The target was a flagellar protein from the Rhizobiaceae. Its binding site, approached here by an antibody Fv, was a mostly helical surface mixing hydrophobic and charged side chains.

Target sequence: MTGILNHLLGRSRRTLMAAAGAALMLAMPGAFAQDVTAPPAENAAANEVQQFCTNIADAARDQRYLLQRKELETLQASVDERIATLEKRRAEYEDWLKRRNDFLKQAELGLVDIYKTMKPDAAAGKLEMVRPEIAAAIVMKLPPRQSSLILSEMSDEKAAVLTNIISSASDPNTSKEPS

Starting antibody: VH: QVQLVQSGAEVKKPGSSVKVSCKASGYTISFFITHWVRQAPGQGLEWIGYIVPIVFLDEYNQKFKDKATITADESTNTAYMELSSLRSEDTAVYYCARMNRIDFYWGQGTLVTVSS VL: DIQMTQSPSTLSASVGDRVTITCSASSSVDYLHWYQQKPGKAPKLLIYTASNLASGVPARFSGSGSGTEFTLTISSLQPDDFATYYCHQTYGSTNTFGQGTKVEVK

Folding the sequences together gives this model.
Amino acid sequence: MTGILNHLLGRSRRTLMAAAGAALMLAMPGAFAQDVTAPPAENAAANEVQQFCTNIADAARDQRYLLQRKELETLQASVDERIATLEKRRAEYEDWLKRRNDFLKQAELGLVDIYKTMKPDAAAGKLEMVRPEIAAAIVMKLPPRQSSLILSEMSDEKAAVLTNIISSASDPNTSKEPS
Amino acid sequence: QVQLVQSGAEVKKPGSSVKVSCKASGYTISFFITHWVRQAPGQGLEWIGYIVPIVFLDEYNQKFKDKATITADESTNTAYMELSSLRSEDTAVYYCARMNRIDFYWGQGTLVTVSS
Amino acid sequence: DIQMTQSPSTLSASVGDRVTITCSASSSVDYLHWYQQKPGKAPKLLIYTASNLASGVPARFSGSGSGTEFTLTISSLQPDDFATYYCHQTYGSTNTFGQGTKVEVK
């Protein structure tokens, strides 16, 4: 989303800087001399009307460019704010993934060994105090016999929560690892 | 880098208590098993127990169940072991360690001397 | 609790010798590790899960065994290998160390 807009603004800034440099050397409208010689009344009136029209046209053009510039600056600020929000959300998601992956590694390497040998009723009691996604990760890594015994010792409410999480994590469309 | 840094040496009188700290860096202590092991002068290694903060689990060697209390403070990433009712036989170097089947990291050790 | 008995308790050897240390468990263990410890230092892992060489450990160290009987072998003893060696079992929620084997210069 932001790549195209930033690319256009970057080209515009480079082009404007190069054009501005060339304009300073080429378009140097100095003070314009008024060397028109004419009858006093007609030339004076014609000069005043031309000067007035020129002043109004320049002011109107300058105001239109200012408004267009302000609109673009407002849009840029809005885009930049949305990008910052998306980057913050992405960083939060990446951090959550890292914490989850670190925990899953620990559950496989050490915690699973502990719960594998624990009496099912003791394991159930301890796992009921744990956050459901963590308890589910442990139970998923246990031998099926041990998992079923632990779940049977849990309250119906807590066992149902873990079963739902385990079913969702086993879905091939949502799992990172093949099942 | 994974590192475990323990508190400094302690000299204690019999009957008092001591609390040894183990600050982890390079990882979050909550997700890992932290063990405590002691070694008396000229003796072998003795396992005291462990803590696993994220699942509210601690376990002790029966020899130390009434002697040692293992805790953790997740906000400071630090594990603690408190020894109560100290006796001269409790004079030892005390280690904390992060250990499992393939990962083995040890603290530098804390000498606790109980002088009579 | 599982009892771990190392043999021998002390071993005198010369540089170049093949050294064998055994560790016997009172019942079958799932995971057995070997450590080297020098005076004033924390234990250093040599072998994990009976036979796997830890990172940075020389190839002259090897481990074997299963069930209740385990062996640490140093194929050609070097000057740096004079130390005390421990076996360590983990089985579920319990941990036990062997009493240690001191390998000293002959």
């Amino acid at each position: 989303m932001t790549g195209i807009l930033n690319h256009l603004l970057g080209r515009s800034r480079r082009t404007l800087m190069a054009a501005a440099g060339a304009a300073l050397m080429l378009a140097m409208p100095g003070a314009f001399a008024q060397d028109v010689t004419a009858p006093p009344a007609e030339n004076a009136a014609a000069n005043e009307v031309q000067q007035f029209c020129t002043n109004i046209a320049d002011a109107a053009r300058d105001q239109r460019y200012l408004l267009q510039r302000k609109e673009l600056e407002t849009l840029q600020a809005s885009v930049d704010e949305r990008i910052a929000t998306l980057e913050k959300r992405r960083a939060e998601y990446e951090d959550w993934l890292k914490r989850r992956n670190d925990f899953l590694k620990q559950a496989e390497l050490g915690l699973v060994d502990i719960y594998k040998t624990m009496k099912p009723d003791a394991a159930a009691g301890k796992l009921e105090m744990v956050r459901p996604e963590i308890a589910a990760a442990i139970v998923m890594k246990l031998p099926p016999r041990q998992s079923s015994l632990i779940l049977s010792e849990m309250s119906d409410e807590k066992a149902a929560v873990l079963t739902n999480i385990i079913s969702s994590a086993s879905d091939p469309n949502t799992s990172k690892e093949p099942s | 880098q994974v590192q475990l840094v323990q508190s400094g040496a302690e000299v204690k009188k019999p009957g008092s208590s001591v609390k040894v700290s183990c600050k982890a860096s390079g990882y979050t202590i909550s997700f890992f098993i932290t063990h405590w092991v002691r070694q008396a002068p000229g003796q072998g290694l003795e396992w005291i127990g462990y803590i696993v903060p994220i699942v509210f689990l601690d376990e002790y060697n029966q020899k130390f169940k009434d002697k040692a209390t293992i805790t953790a403070d997740e906000s400071t990433n630090t594990a603690y072991m408190e020894l109560s009712s100290l006796r001269s036989e409790d004079t030892a170097v005390y280690y904390c360690a992060r250990m499992n089947r393939i990962d083995f990291y040890w603290g530098q050790g804390t000498l606790v001397t109980v002088s009579s | 609790d599982i009892q771990m008995t190392q043999s021998p308790s002390t071993l005198s050897a010369s540089v170049g010798d093949r050294v064998t240390i055994t560790c016997s468990a009172s019942s079958s263990v799932d995971y057995l590790h070997w450590y080297q410890q020098k005076p004033g230092k924390a234990p250093k892992l040599l072998i994990y899960t009976a036979s796997n060489l830890a990172s940075g450990v020389p190839a002259r160290f090897s481990g074997s065994g299963s069930g209740t009987e385990f062996t640490l072998t140093i194929s050609s003893l070097q000057p740096d290998d004079f130390a005390t060696y421990y076996c360590h079992q983990t089985y579920g929620s319990t941990n036990t160390f062997g009493q240690g084997t001191k390998v000293e210069v002959k």

All structures and changes in binding described here were predicted by computer, not measured. Residues are numbered sequentially along each chain.

## Round 1: Heavy-chain 55, light-chain 31

Heavy-chain V55L and light-chain Y31K were examined together. The valine had rested against target L111 and V130, and the tyrosine had hydrogen-bonded to target D113. Predicted binding was diminished, so the starting design stayed. No reliable structure emerged to show which replacement was responsible.

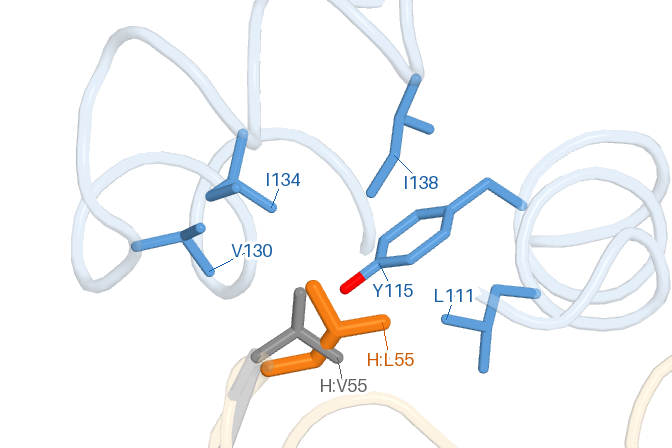
Heavy-chain V55L near target L111 and V130, with the old side chain gray, the new one orange and target residues blue. Throughout, dashed lines are the polar contacts of just the one model drawn; the text counts only contacts that most of the models share.

## Round 2: Heavy-chain 28, 30 and 50, light-chain 95

Binding was next assessed for heavy-chain T28I, S30D and Y50L with light-chain N95H. Only the tyrosine had made steady contact, with target I114. The variant was predicted to bind more strongly and became the best design so far.

Heavy-chain I28 now lay against target R99. Heavy-chain L50 only grazed target I114, which light-chain S93 picked up, and heavy-chain N100 and R101 gained hydrogen bonds to target Q106 and L109. The benefit may have come from the whole interface resettling.

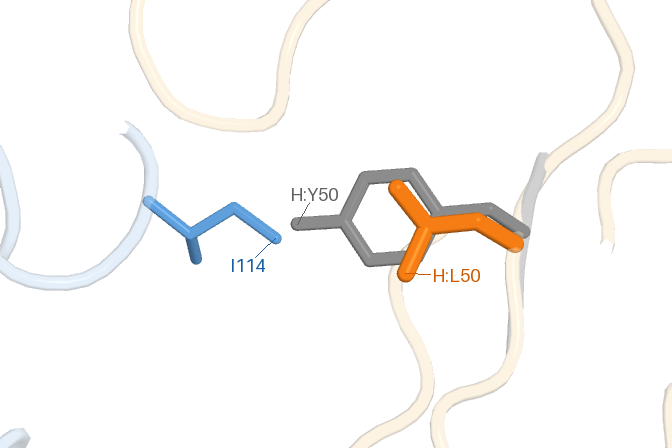
Heavy-chain Y50L beside target I114.

## Round 3: Heavy-chain 31 and 59

Heavy-chain F31N removed a ring from target F103, while heavy-chain E59D shortened a side chain that skimmed target M118 and K126. This did essentially nothing to predicted binding, and neither was kept. The asparagine brushed target R99, F103 and Q106, and the aspartate had no steady partner, suggesting that neither original side chain was essential.

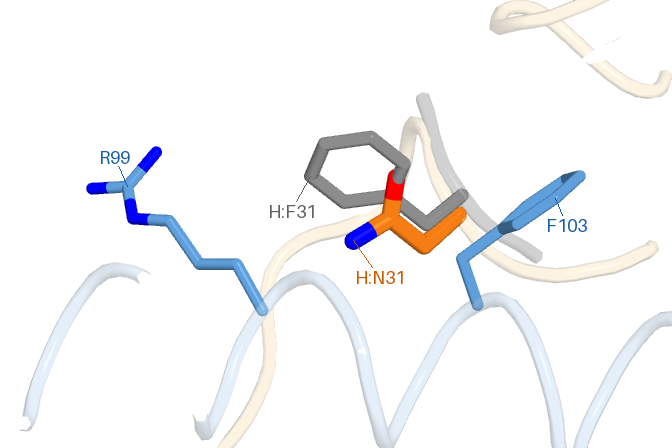
Heavy-chain F31N near target R99 and F103.

## Round 4: Heavy-chain 101, light-chain 92

Heavy-chain R101Y came with light-chain G92N. The arginine had hydrogen-bonded to the backbone of target E108 and L109 and formed a salt bridge with D113; the glycine had grazed target D113, I114 and T117. With both replacements, predicted affinity fell steeply, and they were dropped. The variant could not be placed confidently, plausibly because tyrosine lacks the charge to pair with target D113.

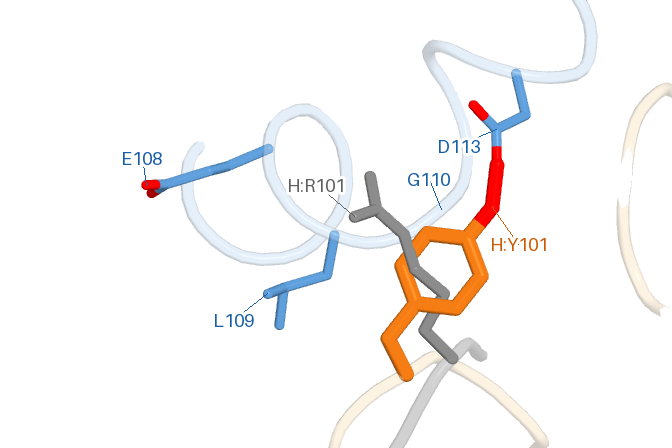
Heavy-chain R101Y with target E108, L109 and D113.

## Round 5: Heavy-chain 52 and 59, light-chain 91 and 93

Heavy-chain V52F and E59K joined light-chain Y91L and S93E. The valine, tyrosine and serine had touched target L111, T117 and I114 respectively, while the glutamate hardly reached the target. The set was expected to lower affinity greatly and was discarded. Crowding near target L111 was one possible cause, but no dependable structure showed it.

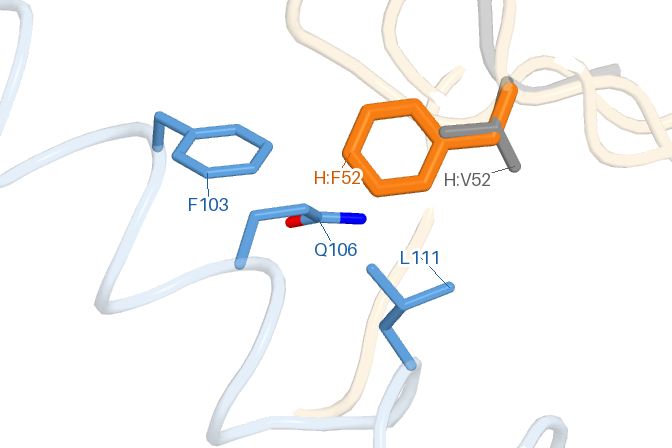
Heavy-chain V52F near target F103, Q106 and L111.

## Round 6: Heavy-chain 31, 33 and 101, light-chain 92

Heavy-chain F31Y, I33G and R101L were combined with light-chain G92K. The phenylalanine had met target F103, the isoleucine G110 and L111, and the arginine E108, L109 and D113; the glycine made only glancing contact. The combination was highly unfavorable for predicted binding and was set aside. No convincing complex formed, perhaps because both the isoleucine's packing and the arginine's charge were gone.

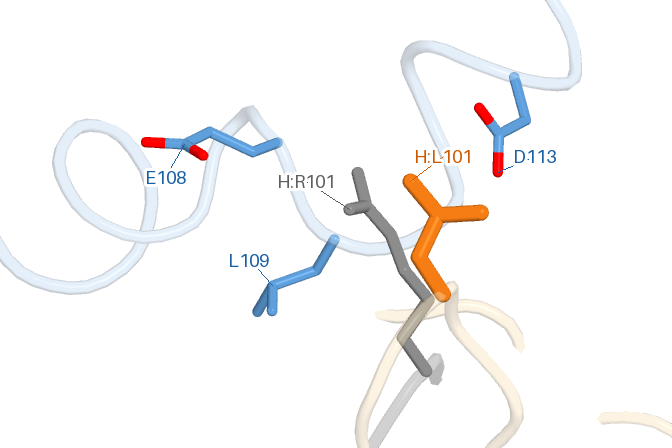
Heavy-chain R101L with target E108, L109 and D113.

## Round 7: Heavy-chain 33 and 59

This round examined heavy-chain I33Y and E59L. The isoleucine had sat on target G110 and L111, with the glutamate at the fringe of M118 and K126. Modelled binding was sharply diminished, and neither was retained. The variant's placement was uncertain, but target G110 has no side chain, so the antibody may have approached too closely there to fit a tyrosine.

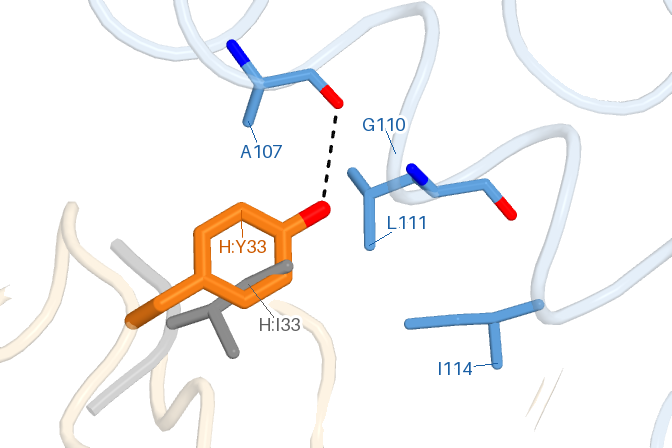
Heavy-chain I33Y near target G110, L111 and I114.

## Round 8: Heavy-chain 31, 32, 56 and 101

Heavy-chain F31R, F32G, F56N and R101M were assessed together. The rings had covered target F103, Q106, M129 and V130, and the arginine had paired with D113. The variant was predicted to bind far less strongly than the best design so far, which stayed. It found no clear binding position, probably because it gave up aromatic packing and a salt bridge at once.

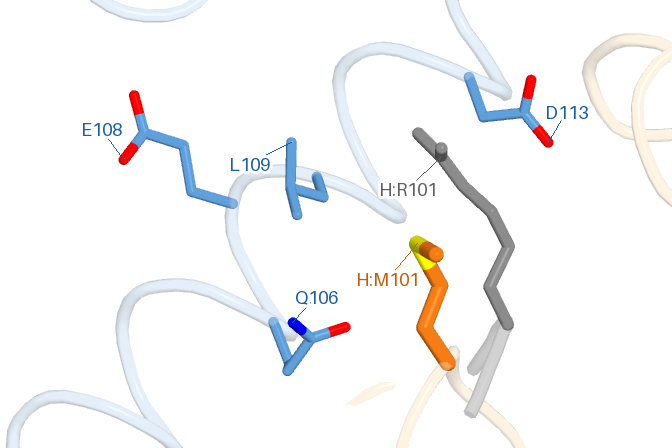
Heavy-chain R101M with target Q106, E108, L109 and D113.

## Round 9: Heavy-chain 32 and 54

Heavy-chain F32Y altered a ring lying on target Q106, and heavy-chain I54F enlarged a residue touching target F103 and I134. The pair improved predicted binding and was carried forward.

The tyrosine stayed on target Q106, while the new phenylalanine reached W96 as well as F103 and I134. Heavy-chain V55 also gained contact with target F103. A ring likely filled this hydrophobic patch better than isoleucine, though neither replacement was tested alone.

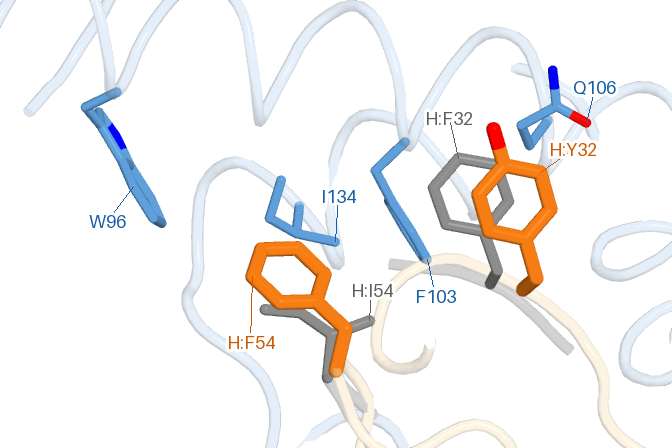
Heavy-chain I54F and F32Y with target W96, F103, Q106 and I134.

## Round 10: Heavy-chain 28, 31 and 101, light-chain 92

Heavy-chain I28V, F31W and R101E came with light-chain G92S. The isoleucine had grazed target R99, the phenylalanine had covered R99 and F103, the arginine had held L109 and D113, and the glycine had skimmed the surface nearby. With these replacements, computed affinity fell drastically, so round 9's design remained. There was no trustworthy structure, but a glutamate facing target D113 would likely be repelled.

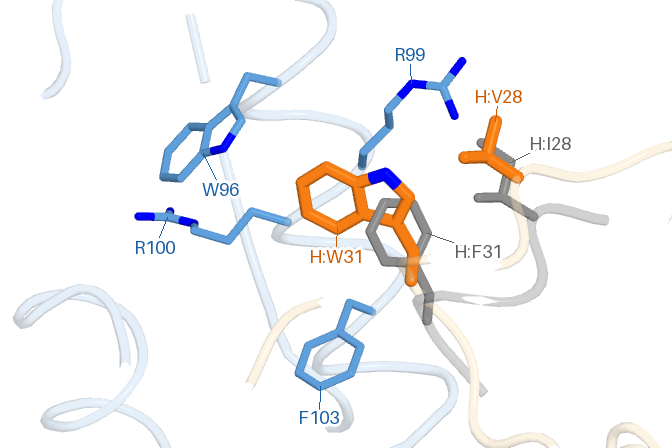
Heavy-chain F31W and I28V near target W96, R99 and F103.

## Round 11: Heavy-chain 32, 54, 56 and 102

Heavy-chain Y32F and F54I reversed round 9, while heavy-chain F56V and I102V trimmed residues touching target M129 and L109. The set was expected to lower affinity and was not kept. Heavy-chain I54 fell short of target W96, and heavy-chain V56 lost target M129, although heavy-chain V102 still met target L109. Reduced hydrophobic coverage was the likely cost.

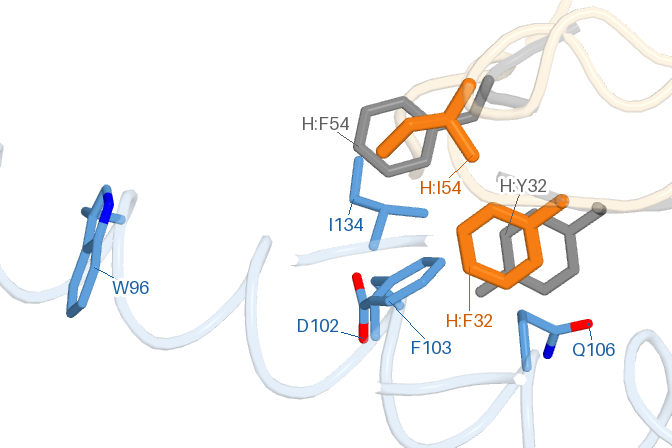
Heavy-chain F54I and Y32F with target W96, D102, F103 and Q106.

## Round 12: Heavy-chain 54, 56 and 102, light-chain 91

Heavy-chain F54I, F56V and I102V returned, now with light-chain Y91H, whose tyrosine had leaned on target T117. This was unfavorable for predicted binding and was rejected. Contacts with target W96 and M129 vanished again, as did the tyrosine's contact with T117. Keeping heavy-chain Y32 apparently could not offset these losses.

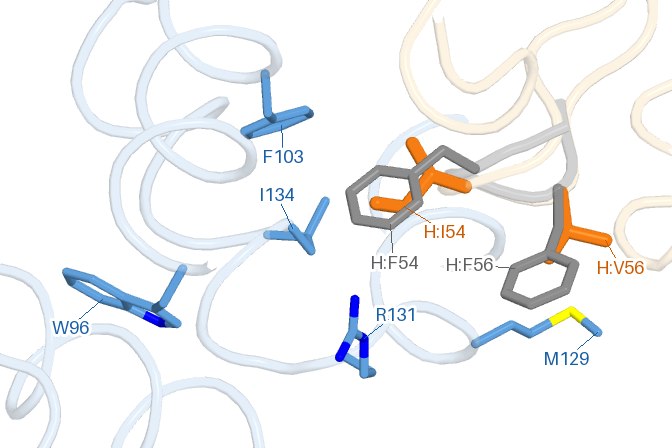
Heavy-chain F54I and F56V near target W96, F103, M129 and I134.

## Round 13: Heavy-chain 33 and 56

Here heavy-chain I33R and F56H were examined, replacing residues that had rested on target G110 and M129. Predicted binding was greatly diminished, and both were dropped. Without a reliable complex the cause stayed uncertain, though a long, charged arginine may have fitted poorly against target G110.

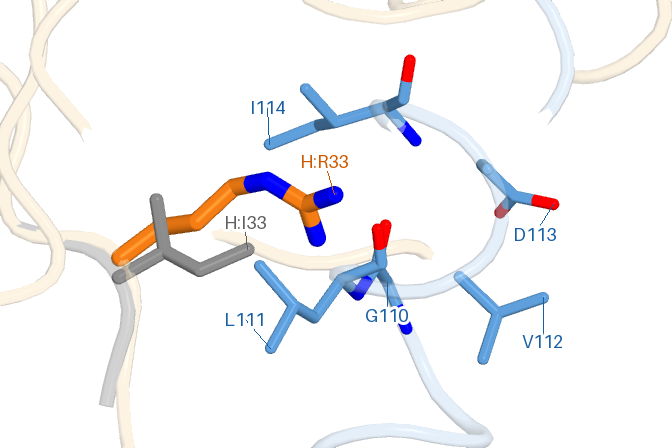
Heavy-chain I33R, overlaid on the earlier design's pose, near target G110, L111 and I114.

## Round 14: Heavy-chain 31, 52 and 54, light-chain 31

Binding was assessed for heavy-chain F31L, V52I and F54Y with light-chain Y31H. The old heavy-chain residues had spanned target W96, R99, F103, L111 and I134, and the light-chain tyrosine had touched target D113. The variant was predicted to bind about as strongly as the best design so far, which stayed.

Heavy-chain Y54 kept target F103 and I134 but missed W96, and light-chain H31 hydrogen-bonded to target D113. New salt bridges to target R99 and K116 may have balanced the lighter packing.

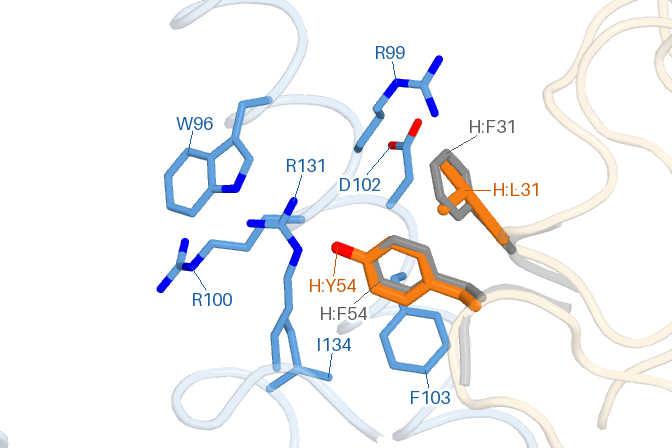
Heavy-chain F54Y and F31L with target W96, R99, F103 and I134.

## Round 15: Position 31 in both chains

Heavy-chain F31P replaced a ring on target R99 and F103, and light-chain Y31L replaced one on target D113. Together they improved predicted binding and were kept.

The proline nestled against target R99, D102 and F103, while the leucine scarcely reached D113. Heavy-chain D30 gained a salt bridge to target R99, which heavy-chain F54 now touched too. The compact, rigid proline may have let its neighbors settle closer, though its effect was not isolated.

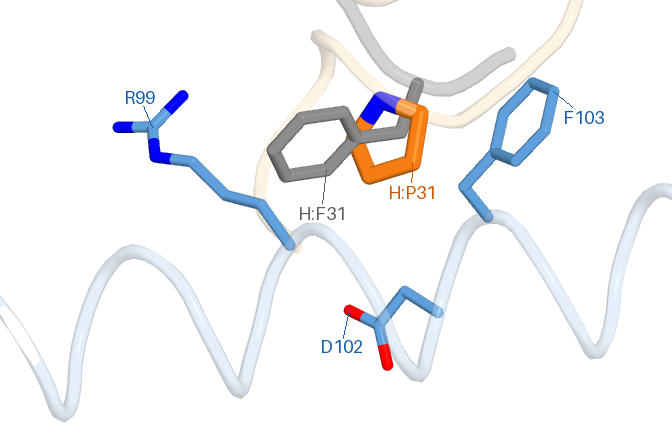
Heavy-chain F31P with target R99, D102 and F103.

## What the predictions favored

Round 15 gave the best design overall, predicted to bind far better than the start. It carried heavy-chain T28I, S30D, F31P, F32Y, Y50L and I54F, plus light-chain Y31L and N95H.

Final antibody: VH: QVQLVQSGAEVKKPGSSVKVSCKASGYIIDPYITHWVRQAPGQGLEWIGLIVPFVFLDEYNQKFKDKATITADESTNTAYMELSSLRSEDTAVYYCARMNRIDFYWGQGTLVTVSS VL: DIQMTQSPSTLSASVGDRVTITCSASSSVDLLHWYQQKPGKAPKLLIYTASNLASGVPARFSGSGSGTEFTLTISSLQPDDFATYYCHQTYGSTHTFGQGTKVEVK

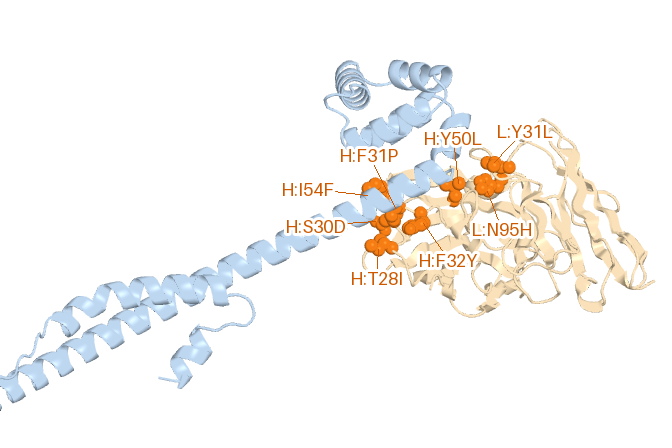
The final complex, with the target pale blue, the antibody pale orange and side chains that differ from the start as orange spheres.

Replacements always came in groups, so lessons about single positions are inferences. The predictions favored arginine at heavy-chain 101, lying on target L109 and pairing with D113. They also favored rings at heavy-chain 54 and 56, covering target W96, F103, I134 and M129, and medium-sized aliphatic residues at heavy-chain 33 and 52, near target L111.

Heavy-chain 31 was more tolerant. The best combination placed proline there, with heavy-chain I28 against target K98 and R99, acidic heavy-chain D30 and E74 pairing with target R99, and heavy-chain Y32 over target D102 and Q106.

The changes to avoid, on these predictions, were replacing heavy-chain R101, shrinking the rings at heavy-chain 54 and 56 together, putting a ring at heavy-chain 52, and making heavy-chain 33 tiny, aromatic or positively charged.